An arginine, with its long stalk and positively charged tip, sits in a loop of the target, a UPF0033 domain-containing protein from Eubacteriales. Together with neighbouring strands and a helix, it forms the site for a nanobody (VHH) binder.

Target sequence: MARFEIEIWGEMCPIPLIKAKKKLLSMECGDILVLETEHSCTSRGIVVWAKANRYLIEEEEVANGIWHLELTKTHD

Starting nanobody: QLQLVESGGGLVQAGGSLRLSCTASGSTDDMGWFRQGPGKEREFVAYISYSGGDTYYADSVKGRFTISRDNAKNTLYLQMNSLKSEDTAVYYCAASGPDYSGRLVWGKGTRVTVSS

In silico complex, binder last:
Amino acid sequence: MARFEIEIWGEMCPIPLIKAKKKLLSMECGDILVLETEHSCTSRGIVVWAKANRYLIEEEEVANGIWHLELTKTHD
Amino acid sequence: QLQLVESGGGLVQAGGSLRLSCTASGSTDDMGWFRQGPGKEREFVAYISYSGGDTYYADSVKGRFTISRDNAKNTLYLQMNSLKSEDTAVYYCAASGPDYSGRLVWGKGTRVTVSS
């Protein structure tokens, strides 16, 4: 399946989530959306939203204050 | 520290069936199966919510595979029917922990080989 990265660096709620939702509409089931953010609140907001929508989500702090997220589009 | 152990892989003829199991060392939230075929990237197979009320499948397995879970045993299952050679892969269990965290834990995988 394909991996897609979108640019949300420097952006604050609600913009990153809006961008993620829009990109997911164009993706196929099983595709992975990749995001990085320097804001923990952005990361947590995406995690909470992804779990509520039954997407699989991985969140990892890859450096101090830098969050890497991978969201699997499990369904349409 | 949550650990996942898959089992049930093996060699099976095309058209046959296998049932995979994944036992977690503790409580889990959402769970899923992924697979990685020879020379391919890891791909999504199936998802199940904690309650079991929501299940989703990749198009390539829909109608042939069934995901289920037994929360009393901390065990995830994948019933694989009408197996095809393209189902040959290492199958991985993935789960999130009980604190609704974004961290996924992965098993070491179990190999499934479908011969024609």
């Amino acid at each position: 399946m394909a991996r897609f990265e979108i640019e949300i660096w420097g952006e604050m709620c609600p913009i990153p989530l809006i961008k993620a939702k829009k990109k997911l509409l164009s993706m196929e089931c099983g595709d992975i959306l990749v995001l990085e953010t320097e804001h923990s609140c952005t990361s947590r907001g995406i995690v909470v939203w992804a779990k509520a929508n039954r997407y699989l989500i991985e969140e990892e702090e890859v450096a101090n204050g830098i969050w890497h997220l991978e969201l699997t589009k499990t369904h349409d | 520290q949550l650990q996942l152990v898959e089992s049930g892989g093996g060699l099976v003829q095309a058209g046959g069936s296998l049932r995979l199991s994944c036992t977690a060392s503790g409580s889990t939230d959402d769970m899923g199966w992924f697979r990685q075929g020879p020379g391919k990237e890891r791909e999504f197979v199936a998802y199940i919510s904690y309650s079991g009320g929501d299940t989703y499948y990749a198009d390539s397995v829909k109608g042939r595979f069934t995901i289920s879970r037994d929360n009393a045993k901390n065990t995830l299952y994948l019933q694989m029917n009408s197996l095809k050679s393209e189902d040959t892969a290492v199958y991985y269990c993935a789960a999130s922990g009980p604190d609704y965290s974004g961290r996924l834990v992965w098993g070491k995988g179990t190999r499934v080989t479908v011969s024609s």

All structures and outcomes here are computed predictions, and real binding may differ. Residues are numbered sequentially along each chain, not by an antibody scheme. Every mutation is in the binder, and each mutant is compared with its parent, the best design so far.

What does L104N, in the binder's CDR3 loop, do?

Result: The mutant ranks far worse. Leu104 rests against the target's strand residues Ile57 and Glu58, whereas the asparagine version cannot be placed reliably. A polar amide probably substitutes poorly for leucine's hydrocarbon surface.

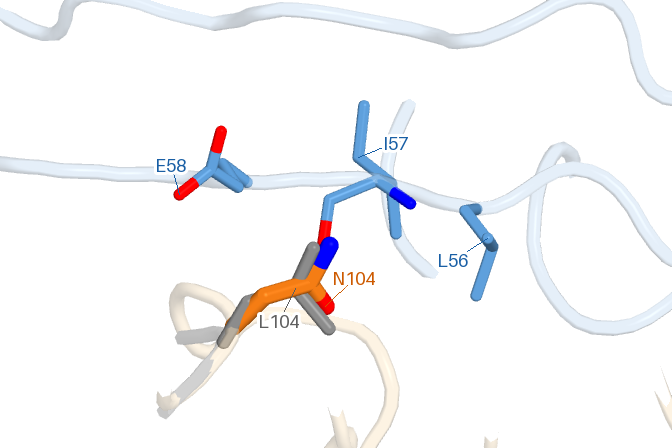
L104N overlaid on the parent's pose near target Ile57 and Glu58, with the old side chain gray, the new one orange and target residues blue. Here and below, any dashes link polar atoms that lie close in one sampled model; some don't hold up in repeat predictions, and the text doesn't count them.

How does the pair S101L/L104P fare?

Result: It is expected to be a much weaker binder. In the parent, Ser101 grazes target Arg44 and Leu104 lies on the strand; the mutant has no dependable binding mode. Proline may distort CDR3, but the two effects cannot be separated.

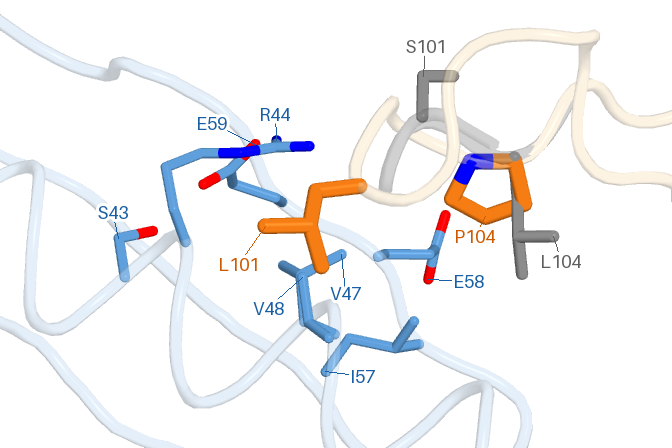
S101L/L104P overlaid on the parent's pose, with target Arg44, Ile57 and Glu58.

What about an aromatic ring, L104Y?

Result: The modelled interface deteriorates sharply. Leucine's fit against target Ile57 and Glu58 gives way to an uncertain placement. Taken with asparagine, this suggests a preference for a moderately sized aliphatic side chain.

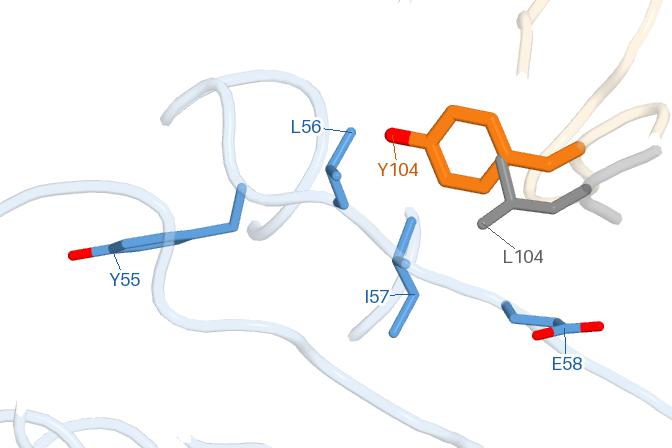
L104Y beside target Leu56, Ile57 and Glu58.

What happens when G102V adds a side chain to CDR3?

Result: The ranking is essentially unchanged, and the parent stays. Gly102 makes a backbone-to-backbone hydrogen bond with target Glu59, while valine instead leans on target Val47 and Glu59. Binder Tyr56 also loses touch with target Arg54, and binder Leu104 with target Ile57, so gains and losses may cancel.

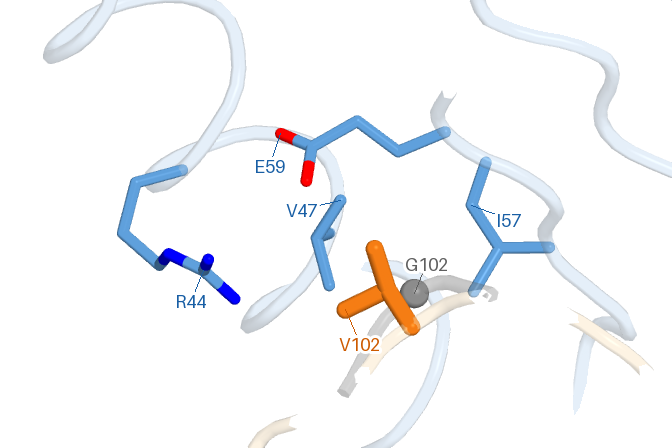
G102V with target Val47, Ile57 and Glu59.

How does S101N compare?

Result: It ranks worse. Serine only brushes target Arg44, yet with asparagine the binder's position becomes unclear. So faint a contact does not explain the drop.

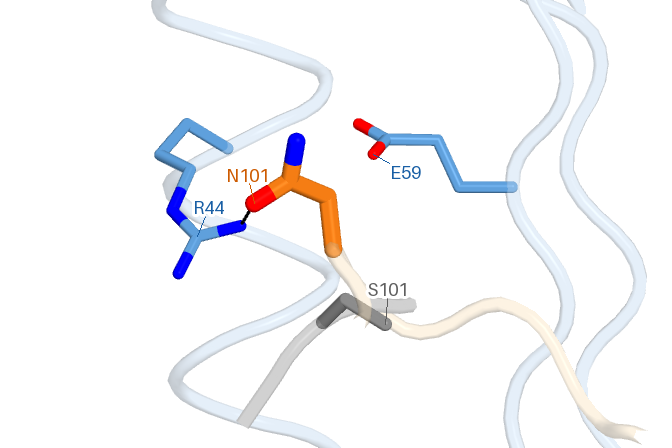
S101N near target Arg44 and Glu59.

What follows from Y56L, just past CDR2?

Result: This mutation is predicted to diminish binding greatly. The binder's Tyr56 spans the target's loop residues Arg54, Thr74 and His75, and no convincing complex emerges with leucine. A broad ring may be needed to reach across these loops.

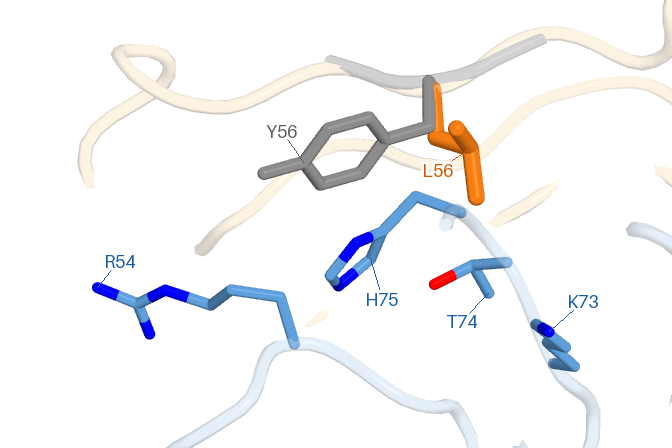
Y56L overlaid on the parent's pose, with target Arg54, Thr74 and His75.

And S49F, at the start of CDR2?

Result: The mutant ranks far below its parent. Ser49 tucks against target Arg54, and phenylalanine leaves the docking unresolved. Binder Tyr47, Asp54 and Tyr56 already surround that arginine, so another ring may not fit.

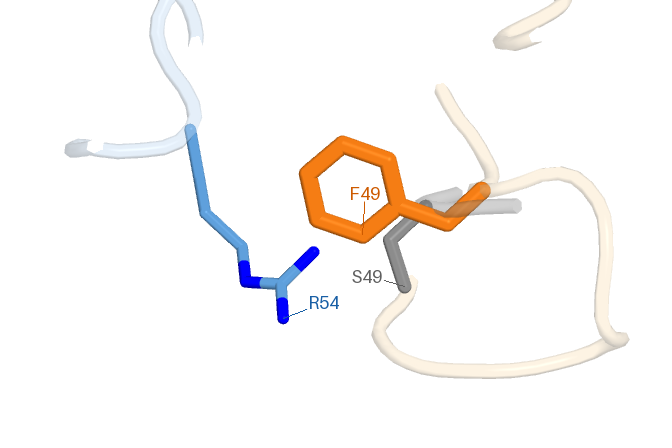
S49F next to target Arg54.

What is the effect of Y47D in the framework?

Result: A much weaker binder is expected. Tyr47 covers target Arg54, Leu56 and Thr74, while the aspartate mutant has no trustworthy placement. Although aspartate could pair with arginine, it probably loses the ring's packing and puts a charge beside the nonpolar leucine.

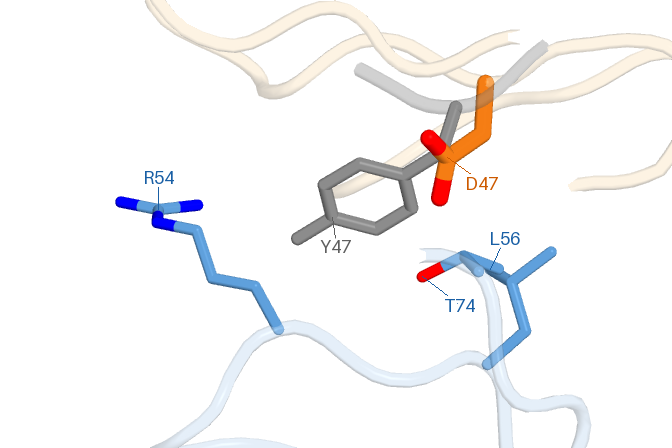
Y47D facing target Arg54, Leu56 and Thr74.

What does a positive charge, S101R, do in CDR3?

Result: The modelled interface improves, and this mutant becomes the parent. Where serine skimmed target Arg44, arginine lies against it despite their like charges. Binder Asp99 gains a backbone hydrogen bond to that same residue, and binder Phe44 and Arg103 reach target Cys29 and Glu60, respectively. These gains apparently outweigh the contacts lost by binder Tyr56, Ser96 and Leu104 with target Thr74, Lys51 and Ile57, in that order.

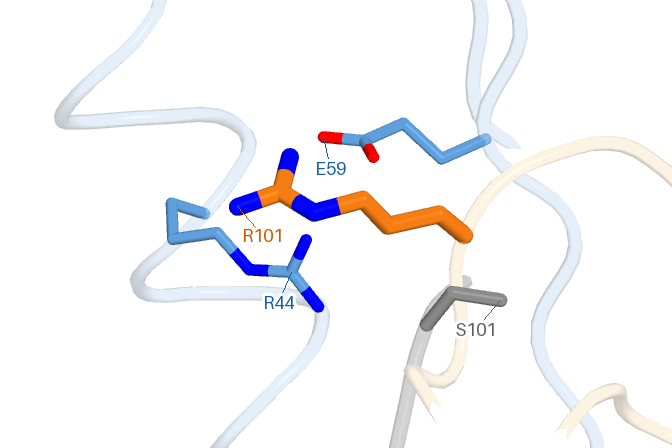
S101R with target Arg44 and Glu59.

How does Y56S affect this parent?

Result: Predicted binding diminishes steeply. The tyrosine still touches target Arg54 and His75 in the parent, but serine yields no reliable arrangement. As with leucine, loss of the ring is a likely cause.

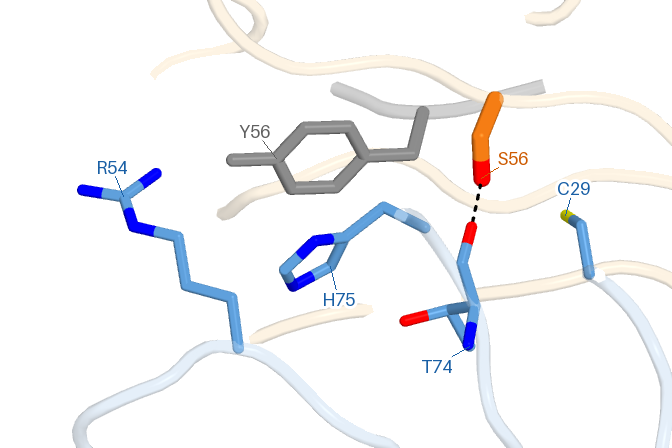
Y56S near target Arg54, Thr74 and His75.

What comes of S96Q/R103K, on either side of CDR3?

Result: The pair is predicted to boost binding, and both mutations are carried forward. Ser96 hardly reaches target Leu56, whereas Gln96 rests on it and hydrogen-bonds to the backbone of target Ile57. Lys103 makes no lasting contact, giving up the salt bridges of Arg103 with target Glu58 and Glu60. Glutamine's reach may offset that loss, though neither mutation is tested alone.

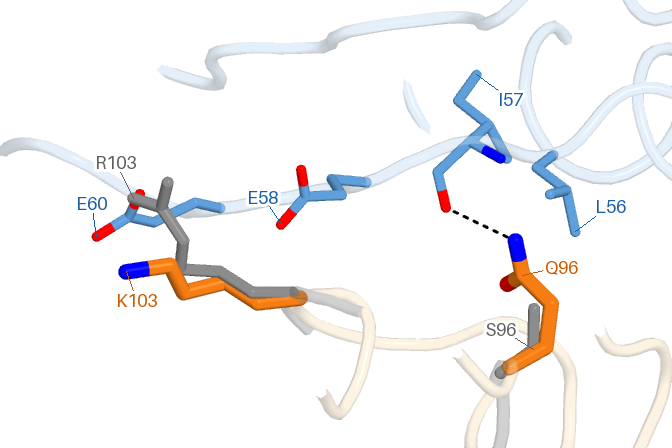
S96Q/R103K along target Leu56, Ile57, Glu58 and Glu60.

Where does S49Y/L104K land?

Result: It ranks far worse. The parent's Ser49 meets target Arg54 and its Leu104 meets target Glu58, but the mutant's orientation is uncertain, even though lysine could complement glutamate. Crowding at 49, lost nonpolar packing at 104, or both could be responsible.

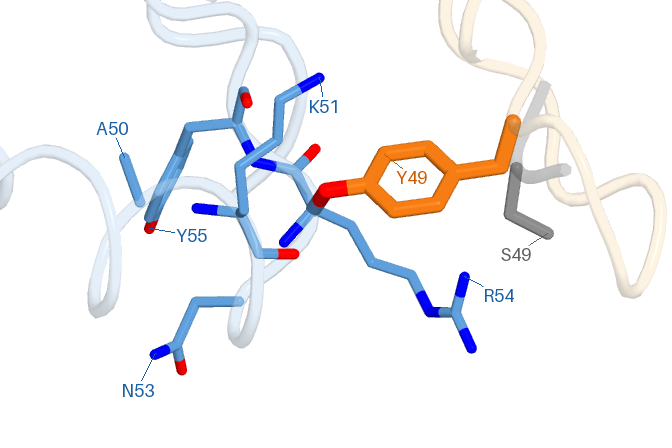
S49Y beside target Lys51, Arg54 and Tyr55.

What if G32Y places a ring just after CDR1?

Result: The modelled interface deteriorates severely. Gly32 makes only glancing contact with target Leu56, and the tyrosine version finds no clear seat. Glycine may simply leave room for the target to approach.

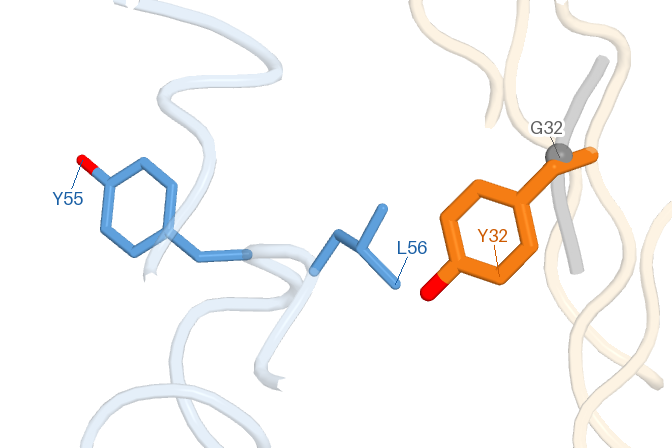
G32Y near target Tyr55 and Leu56.

How does R101Y change things?

Result: This mutant is expected to be a stronger binder and takes over as parent. Arg101 by now only grazes target Glu59. Tyrosine nestles against target Val47, Lys51 and Ile57 and hydrogen-bonds to the backbone of target Tyr55, while binder Tyr100 gains packing and a hydrogen bond with target Glu59. A ring with a polar tip seems well suited to this junction of helix and strand.

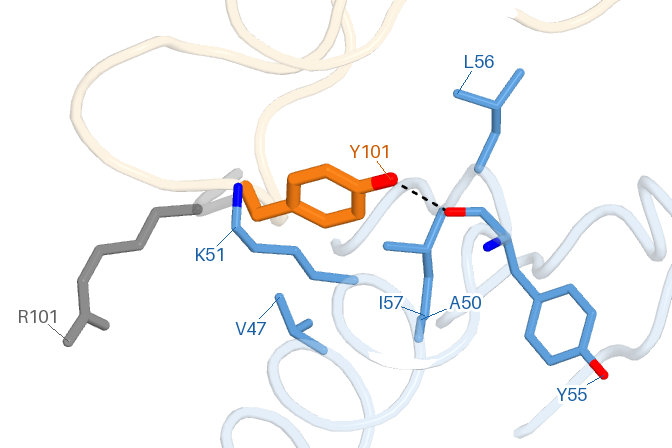
R101Y, with the old binder overlaid on the new pose, among target Val47, Lys51, Tyr55 and Ile57.

What does D30F do in CDR1?

Result: It ranks much worse than the parent. Asp30 lies at the fringe of target Leu56, and with phenylalanine the complex is poorly defined. The marginal original contact offers little explanation.

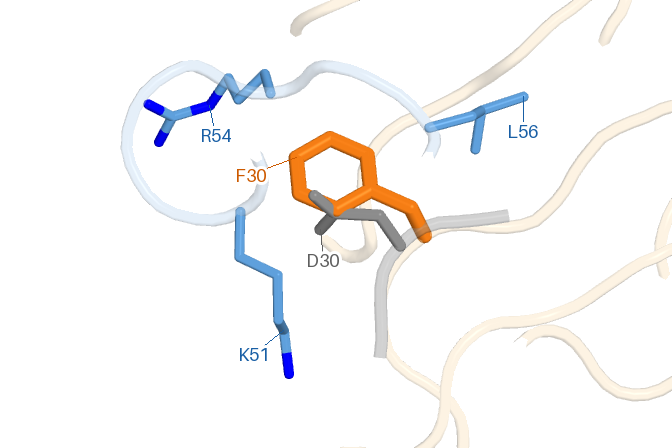
D30F with target Lys51, Arg54 and Leu56.

What about combining Y56H/L104Y?

Result: The combination is predicted to diminish binding heavily. In the parent, Tyr56 contacts target Arg54, Thr74 and His75, and Leu104 contacts target Glu58; the mutant has no credible docking. L104Y alone fares badly in an earlier parent, so histidine's share is unknown.

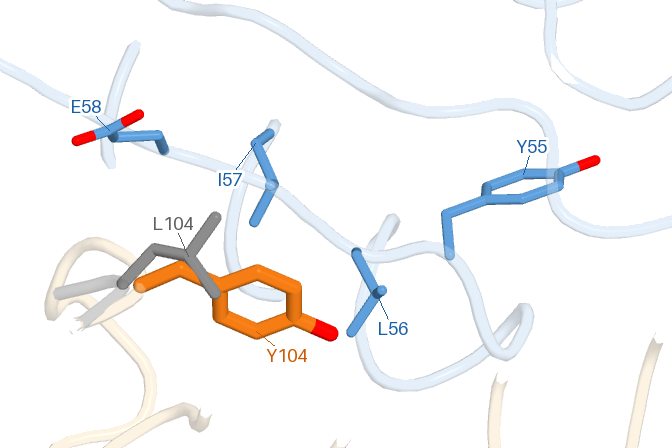
L104Y overlaid on the parent's pose, near target Ile57 and Glu58.

What happens when D29G/D54Y replaces acidic residues in CDR1 and CDR2?

Result: The modelled interface deteriorates greatly. Gly29 loses the salt bridge to target Lys51, and Tyr54 still touches target Arg54 but cannot pair with its charge. Binder Tyr101 picks up target Arg44, yet binder Phe44 leaves target Cys29, and binder Tyr100 loses its packing on target Val47 and its hydrogen bond to target Glu59. The charge pairs probably matter, though their separate contributions are unresolved.

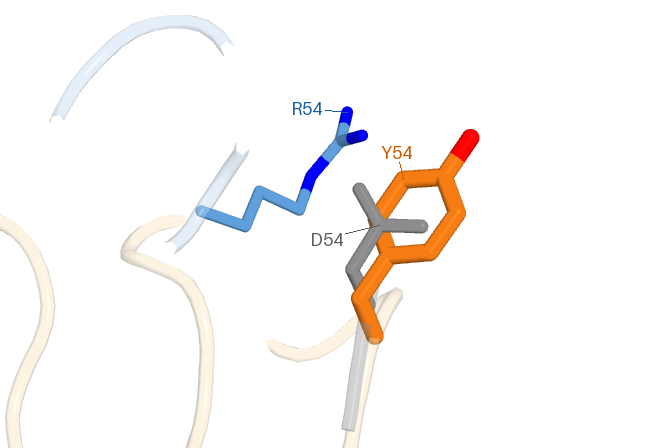
D54Y beside target Arg54.

Which design ranks best overall?

The nanobody carrying S96Q/S101Y/R103K ranks far better than the start, and its interface is predicted with confidence.

Its sequence: QLQLVESGGGLVQAGGSLRLSCTASGSTDDMGWFRQGPGKEREFVAYISYSGGDTYYADSVKGRFTISRDNAKNTLYLQMNSLKSEDTAVYYCAAQGPDYYGKLVWGKGTRVTVSS

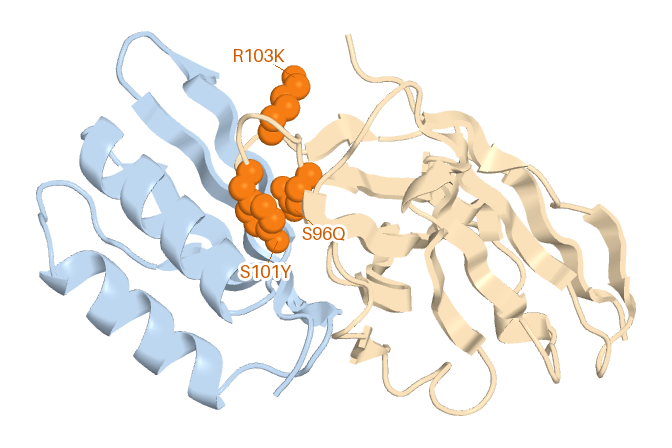
The whole final complex, with the target pale blue, the binder pale orange and the side chains of S96Q/S101Y/R103K as orange spheres.

What does this target want from a binder?

The predictions favor an aromatic binder face, formed by Phe34, Phe44, Tyr47 and Tyr56, over the target patch around Arg54, Leu56, Thr72, Thr74 and His75. They also favor keeping binder Asp29 and Asp54 opposite target Lys51 and Arg54.

In CDR3, the preferred design has Tyr101 between the target's helix and strand, and Gln96, introduced together with Lys103, bonding to the strand's backbone. Binder Tyr100 and Gly102 engage target Glu59, although valine is tolerated at 102, and binder Leu104 lies against target Glu58.

The predictions disfavor bulky rings at binder positions 30, 32 and 49, smaller replacements for Tyr47 or Tyr56, polar or aromatic substitutes for Leu104, and removing both salt-bridging aspartates together.